The target was a DRTGG domain-containing protein: MKLSHIREILKAEVLVGKEKLDSFVVTGTASDLMSDMLRGPTSGSVLLTGLNNIQVIRTSVISGVTAVVLVRNKKPTEEMISHAAEHDLPLLSTPYTMYSACGRLYREGLRGVEKTQSRAQGTNKG

The starting antibody Fv, with each chain numbered sequentially, was: VH: QVQLVQSGAEVKKPGASVKVSCKAFGYEFLFYSLHWVRQAPGQGLEWVGWISLGLGKTNYAQKFQGRVTMTRDTSISTAYMELSRLRSDDTAVYYCARESRGIIGLAIWGQGTMVTVSS VL: DIQMTQSPSSVSASVGDRVTIACRASESIDLLLNWYQQRPGKAPQLLIYAASRLHSGVPSRFSGSGSGTDFTLTINSLQPEDFATYYCQQSLNYPYTFGGGTKLEIK

Predicted starting complex, target first:
């Protein structure tokens, strides 16, 4: 799913990263816990969060998420905008609540980050 | 090539001010924040503060609040750190530094500017 | 402010040795821990960011580990150019804070 499509689904304002709206997003994740942002495979994910602080930006950069979406029409600080821009991290804001934003993306086919056991079981058994 | 080049060494008396410059080369100046870090002779590293070069917003370590001012001149891709009411314990090498994209860490450093405060 | 405590303050070692340096944060900083190398008379250079990720151009004999409050820098098979001072630094919150440094000296 392209980030531009996520913007449309979530009626989101693009605060940072308009030039990266063609980026492809594989999964979605949502959390208000910083430790959760660093756990599991988040590369290629969009992160939805109600947190509105600089630590969200820093954690998102090292976790490798494709974009951050602030829920409930939250407006990031100038420090957050500057830092996200510096690290080429798209930052969006949606009027929707966390649950509604997640649901809207999920019904359009964007799945979560849950690890699934590999089904590529090699059958080299003679 | 991305580079930060700082102004030359300064010798100042207590009570004076010093203004150190940091000129950026090889990248889009306004897209990056600039940090200032100092190191007293034989001592460790101490973060002084940060300036958003695009927005001009600053954040200073509490011990420097009221004495430090960070500015920039975007027309010449140069940032400045001014420290006033100098004391002998402000004697240090002052570095400008910035992060690289995707790295939350100071990847690019200026060469340092020695500021000596002596009576 | 998040305090960073680094140990030991100095280490004497020989070329080829394995050295470890410890860094402890006063509160959890998750993985937001950097390591720097500083040679005499030179600016610091970033070695490791996000606790364990090598910065571009850093030799593979350097490695970092840890999370939360306890972190370790390891140098395998010391080379002559590794004799320097090493600093840890947290990047979770402003002010960025550094450990006191570990001076690595040739034996």
């Amino acid at each position: 799913m392209k980030l531009s499509h996520i913007r449309e689904i979530l009626k989101a304002e693009v605060l940072v990263g308009k030039e990266k709206l063609d980026s492809f997003v594989v999964t979605g994740t949502a959390s208000d816990l910083m430790s959760d942002m660093l756990r599991g495979p988040t590369s290629g994910s969009v992160l939805l969060t109600g947190l509105n602080n600089i630590q969200v930006i820093r954690t998102s950069v090292i976790s490798g998420v494709t974009a951050v979406v602030l829920v409930r029409n939250k407006k990031p600080t100038e420090e957050m905008i500057s830092h996200a821009a510096e690290h080429d991290l798209p930052l969006l804001s949606t009027p929707y609540t966390m649950y509604s934003a997640c649901g809207r993306l999920y019904r359009e086919g964007l799945r979560g980050v849950e690890k699934t056991q590999s089904r590529a079981q090699g059958t080299n058994k003679g | 090539q991305v580079q930060l080049v700082q102004s030359g060494a300064e010798v100042k008396k207590p009570g004076a001010s010093v203004k150190v410059s940091c000129k950026a080369f090889g990248y889009e100046f306004l897209f990056y924040s600039l940090h200032w870090v100092r190191q007293a002779p034989g001592q460790g590293l101490e973060w002084v503060g940060w300036i958003s070069l695009g927005l001009g917003k600053t954040n200073y370590a509490q011990k420097f609040q009221g004495r430090v001012t960070m500015t920039r001149d975007t027309s010449i891709s140069t940032a400045y750190m001014e420290l006033s009411r100098l004391r002998s314990d402000d004697t240090a090498v002052y570095y400008c530094a910035r992060e690289s994209r995707g790295i939350i860490g100071l990847a690019i450093w200026g060469q340092g500017t020695m500021v000596t405060v002596s009576s | 402010d998040i305090q960073m405590t680094q140990s030991p303050s100095s280490v004497s070692a020989s070329v080829g040795d394995r050295v470890t340096i410890a860094c402890r944060a006063s509160e959890s900083i998750d993985l937001l821990l950097n390591w720097y190398q500083q040679r005499p008379g030179k600016a610091p250079q970033l070695l490791i960011y996000a606790a364990s990720r090598l910065h571009s151009g850093v030799p593979s004999r350097f490695s970092g580990s840890g999370s939360g409050t306890d972190f370790t820098l390891t140098i395998n098979s010391l080379q002559p150019e590794d004799f320097a001072t090493y600093y840890c630094q947290q990047s979770l919150n402003y002010p960025y804070t550094f450990g006191g440094g570990t001076k690595l000296e040739i034996k």

All structures and effects described here were predicted by modelling, and none was tested experimentally.

## Light-chain R53N

Light-chain Arg53, in CDR-L2, hydrogen-bonded to the backbone of target Ile62. The R53N mutant looked like a step backward in the predictions and was dropped. It could not be placed reliably, but asparagine may have been too short to reach that backbone.

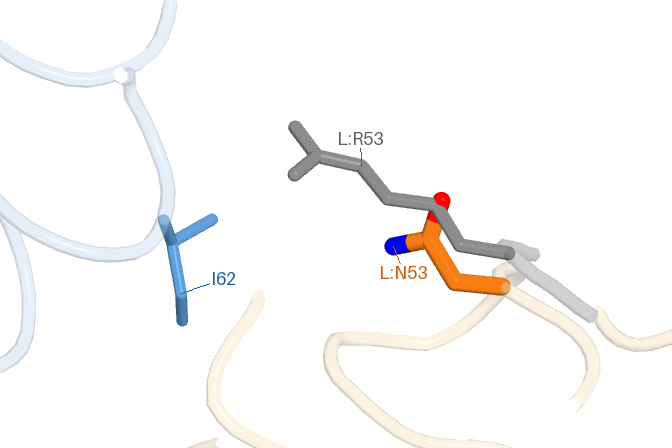
Light-chain R53N near target Ile62, with the old side chain gray, the new one orange and target residues blue. Here and below, any dashes link polar atoms that lie close in one sampled model; the description keeps to bonds found in a majority of the models.

## Light-chain N93R

Light-chain Asn93, in CDR-L3, hydrogen-bonded to target Gln55. In the N93R variant, predicted recognition of the target was poorer, so asparagine stayed. The binding geometry was uncertain, although a long cationic side chain might sit poorly near target Arg58.

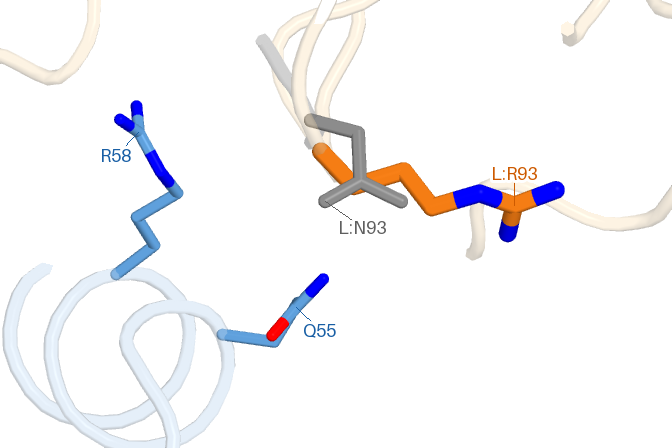
Light-chain N93R with target Gln55 and Arg58.

## Light-chain L32F/N93D

This pair altered light-chain Leu32, which rested against target Ile62 from CDR-L1, and light-chain Asn93, the partner of target Gln55. L32F/N93D was predicted to hurt binding severely and was discarded. No dependable structure emerged, and crowding by phenylalanine could not be separated from the effect of the added charge.

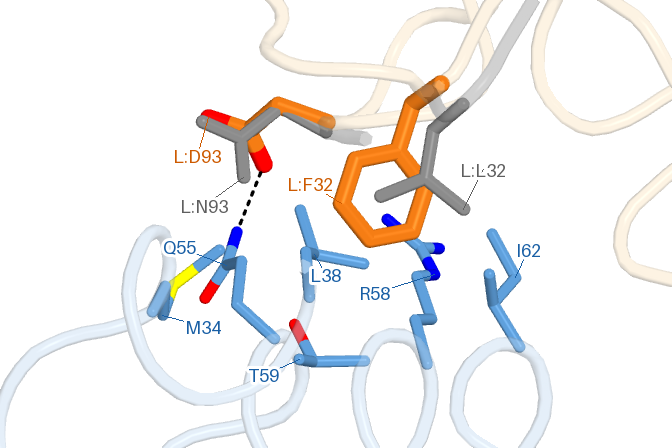
Light-chain L32F/N93D with target residues including Gln55, Arg58 and Ile62.

## Heavy-chain I103S

Heavy-chain Ile103, in CDR-H3, only grazed target Val61 and His87. With I103S, the predicted hold on the target was far looser, and isoleucine was retained. The new contacts could not be assigned, but the hydrophobic side chain may have supported the loop's shape.

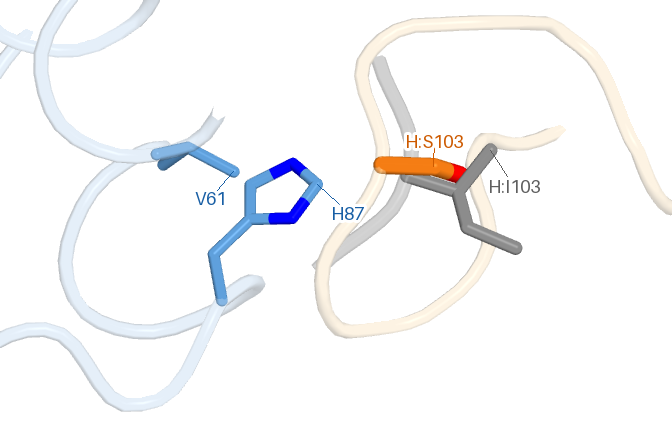
Heavy-chain I103S with target Val61 and His87.

## Light-chain D30L

Light-chain Asp30, in CDR-L1, lay against target Leu38. The D30L mutant was modelled as a large improvement and became the parent sequence. Leucine contacted target Met34 and Ser35 as well as Leu38. This largely nonpolar patch probably suited a hydrocarbon better than a carboxylate, which is costly to strip of water.

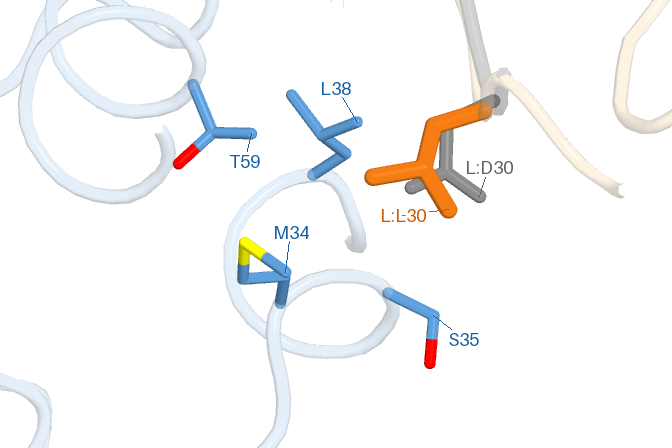
Light-chain D30L with target Met34, Ser35, Leu38 and Thr59.

## Light-chain S91D/N93D

Aspartate replaced both light-chain Ser91, which brushed target Arg58 from CDR-L3, and light-chain Asn93, which bonded to target Gln55. Predicted recognition was far poorer in S91D/N93D, and the parent sequence stood. No reliable complex was obtained. Partly burying neighbouring carboxylates may have cost more than attraction to Arg58 could repay.

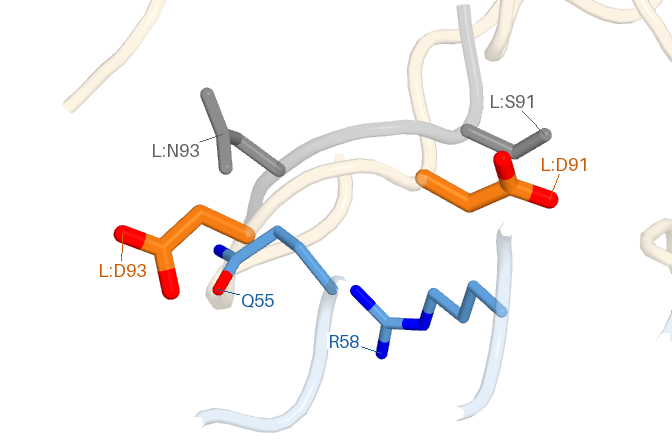
Light-chain S91D/N93D with target Gln55 and Arg58.

## Heavy-chain K57L

Heavy-chain Lys57, in CDR-H2, made marginal contact with target Glu78. K57L was predicted to help binding and entered the parent sequence. Leucine settled more fully against Glu78, plausibly covering the nonpolar stem of that side chain.

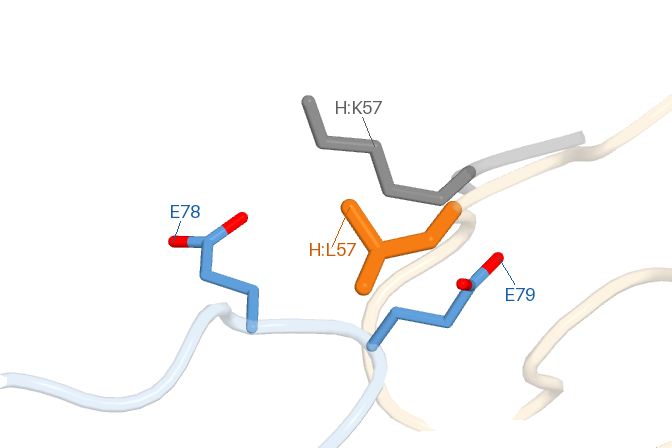
Heavy-chain K57L with target Glu78 and Glu79.

## Light-chain L92N

Light-chain Leu92, in CDR-L3, leaned on target Gln55 and bonded through its backbone to target Arg58. L92N loosened the computed hold and was not kept. Asparagine made backbone hydrogen bonds to both residues, but light-chain positions 92 and 93 no longer packed against Gln55. That loss apparently outweighed new contacts elsewhere with target His83 and Glu78.

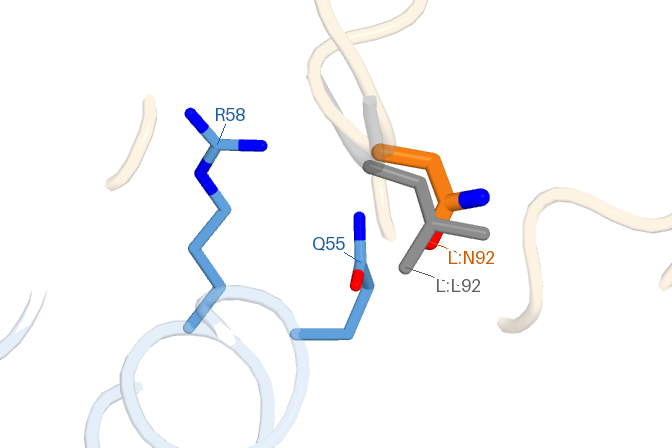
Light-chain L92N with target Gln55 and Arg58.

## Heavy-chain L34I

Heavy-chain Leu34, in CDR-H1, had no persistent contact with the target. The L34I mutant appeared essentially neutral in the predictions and was not adopted. Isoleucine likewise stayed out of the interface, and the hydrogen bond from heavy-chain Ser52 to target Ser82 disappeared without evident cost.

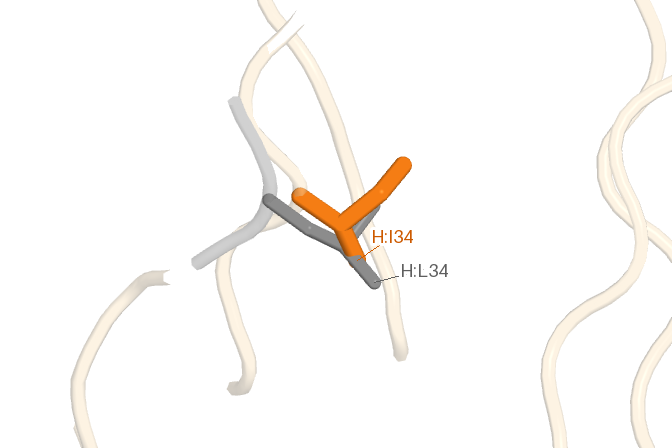
Heavy-chain L34I, with no target residue close enough to be drawn.

## Heavy-chain I103L/I104L

In CDR-H3, heavy-chain Ile103 lightly touched target His87, while heavy-chain Ile104 nestled among target Arg58, Val61, Ile62 and His87. Modelled recognition declined with I103L/I104L, so both isoleucines remained. Leu104 kept the same partners and Leu103 gained a backbone hydrogen bond to His87, while light-chain contacts shifted around Arg58. These contacts did not explain the decline, though β-branching may have mattered at either position.

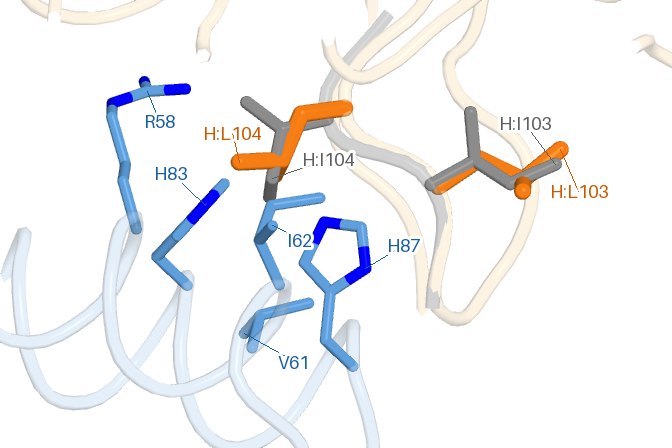
Heavy-chain I103L/I104L with target Arg58, Val61, Ile62, His83 and His87.

## Heavy-chain L57R

Heavy-chain Leu57 rested on target Glu78. L57R was predicted to impair binding, and leucine was kept. Arginine preserved the contact and added a salt bridge to Glu78, but heavy-chain Asn59 lost its hydrogen bond to target Glu79, and heavy-chain Arg101 its packing against target His87. Since lysine also trailed leucine, a flexible cation here probably gained too little to offset its desolvation and ordering.

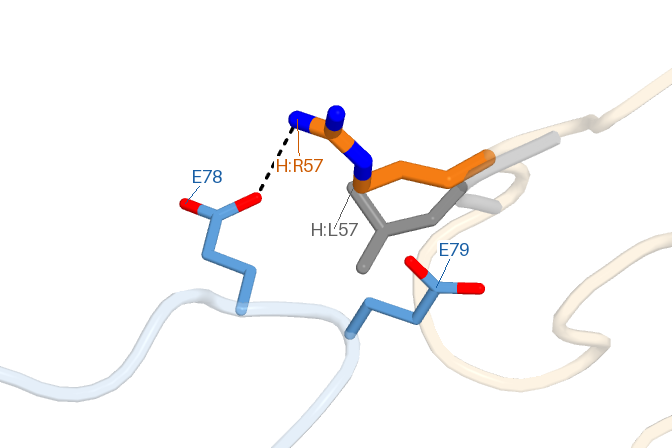
Heavy-chain L57R with target Glu78 and Glu79.

## Heavy-chain S52A

Heavy-chain Ser52, in CDR-H2, hydrogen-bonded to target Ser82. With S52A, the predicted hold was neither tighter nor looser, and the parent sequence was unchanged. Alanine merely skimmed Ser82, while heavy-chain Leu57 gained contact with target Glu79. The hydrogen bond thus seemed to contribute little, or to be readily compensated.

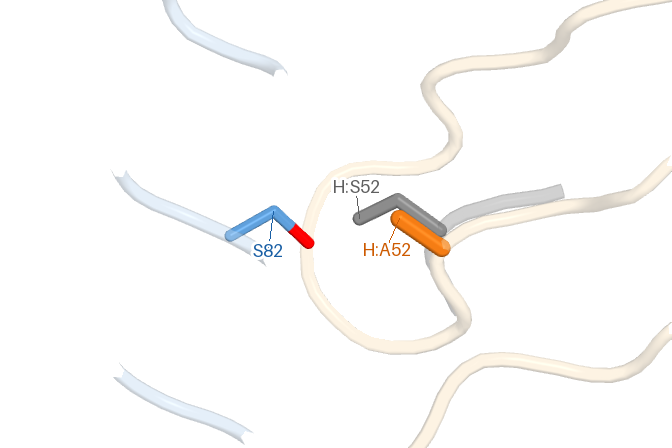
Heavy-chain S52A with target Ser82.

## Light-chain L92W

Tryptophan next replaced light-chain Leu92, which contacted target Gln55 and Arg58. The L92W mutant looked about level with the parent sequence in the predictions and was set aside. Tryptophan covered target Met34, Gln55 and Thr59 and made backbone hydrogen bonds to Gln55 and Arg58, while light-chain Asn93 lost its packing against Gln55. The site appeared to accept extra bulk without rewarding it.

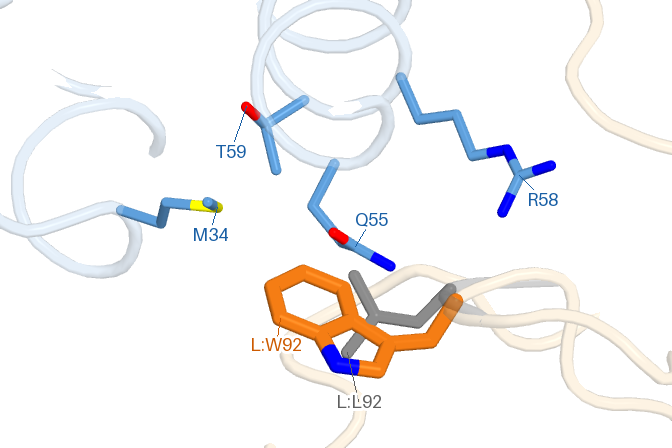
Light-chain L92W with target Met34, Gln55, Arg58 and Thr59.

## Heavy-chain I103R

Heavy-chain Ile103 had only a glancing contact with target His87. In the I103R variant, predicted recognition was far poorer, and the substitution was rejected. The resulting placement was unreliable. As with serine, a polar replacement may have disturbed CDR-H3, since the slight direct contact could hardly explain so large a loss.

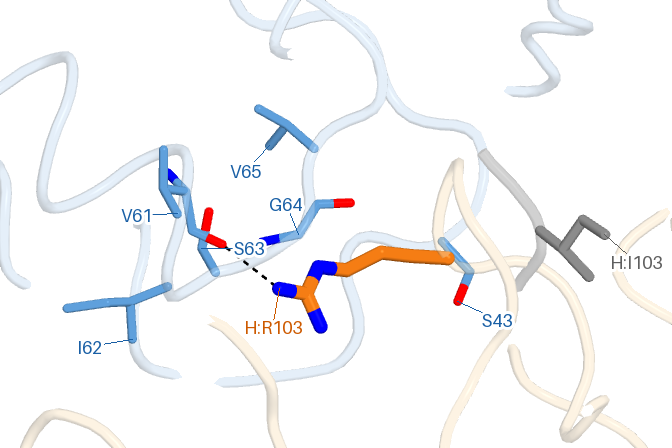
Heavy-chain I103R, with the old binder laid onto the new pose, near target Ser43 and Val61 to Val65.

## Heavy-chain F31K/light-chain Y94T

Heavy-chain Phe31, in CDR-H1, scarcely reached target Glu86. Light-chain Tyr94, in CDR-L3, hydrogen-bonded to target Arg58 and lay against both it and target Glu79. Together, F31K/Y94T helped predicted binding, and both substitutions joined the parent sequence.

Lys31 pressed against Glu86 and formed a salt bridge with target Asp88, whereas Thr94 made no lasting contact. Target Arg58 gained a salt bridge with heavy-chain Glu99, and its backbone partner switched from light-chain Leu92 to Ser91. Lysine plausibly complemented the acidic patch and threonine may have allowed the rearrangement, but neither was examined alone.

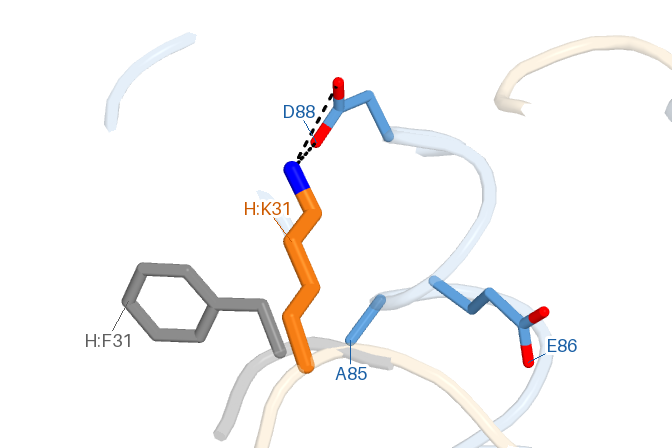
Heavy-chain F31K with target Ala85, Glu86 and Asp88.

## Light-chain S91A

Light-chain Ser91 now hydrogen-bonded through its backbone to target Arg58. S91A left the computed hold about the same, and serine was retained. Alanine preserved the bond, as expected for an interaction that did not involve the hydroxyl.

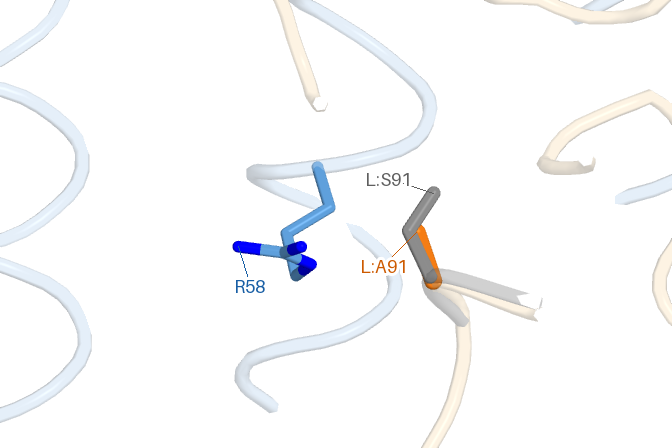
Light-chain S91A with target Arg58.

## Light-chain N93D

Light-chain Asn93 both hydrogen-bonded to and rested against target Gln55. The N93D mutant appeared equivalent to the parent sequence in the predictions and was not carried forward. Aspartate kept the hydrogen bond but lost the packing. This tolerance pointed to L32F and S91D as the likelier liabilities in the earlier pairs, although the parent sequence had since changed.

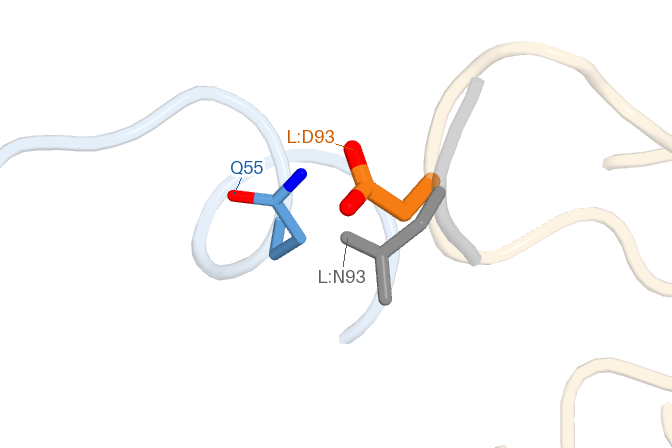
Light-chain N93D with target Gln55.

## Preferences of the target

The best design combined heavy-chain F31K/K57L with light-chain D30L/Y94T. Its interface was modelled with confidence, and it was predicted to bind far better than the starting Fv: VH: QVQLVQSGAEVKKPGASVKVSCKAFGYEFLKYSLHWVRQAPGQGLEWVGWISLGLGLTNYAQKFQGRVTMTRDTSISTAYMELSRLRSDDTAVYYCARESRGIIGLAIWGQGTMVTVSS VL: DIQMTQSPSSVSASVGDRVTIACRASESILLLLNWYQQRPGKAPQLLIYAASRLHSGVPSRFSGSGSGTDFTLTINSLQPEDFATYYCQQSLNTPYTFGGGTKLEIK

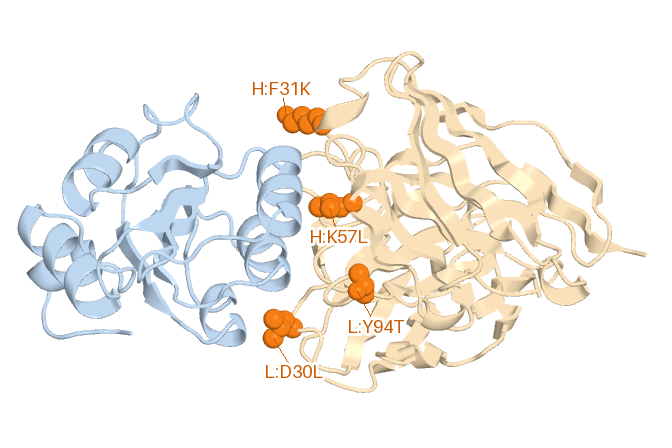
The final complex, with the target pale blue, the binder pale orange and side chains that differ from the start as orange spheres.

The predictions favored leucine at light-chain position 30, against target Met34 and Leu38, and at heavy-chain position 57, against target Glu78 and Glu79. Heavy-chain Ile104 and light-chain Leu32 supplied nonpolar cover for the target helix bearing Arg58 and Ile62, supported by light-chain Arg53. Charge pairing joined heavy-chain Glu99 to target Arg58, and heavy-chain Lys31 and Arg101 to target Asp88, although Lys31 was assessed only alongside light-chain Thr94. Light-chain position 92 was best served by a large hydrophobic residue, and position 91 accepted small neutral ones.

The predictions argued against polar replacements for heavy-chain Ile103, cations at heavy-chain position 57, arginine at light-chain position 93, and asparagine at light-chain positions 53 and 92. On the weaker evidence of paired substitutions, they also disfavored phenylalanine at light-chain position 32, aspartate at light-chain position 91, and leucine at heavy-chain positions 103 and 104 together. An added hydrogen bond or salt bridge did not in itself ensure better predicted binding, and the gains traceable to single substitutions both came from replacing a charged side chain with a well-packed leucine.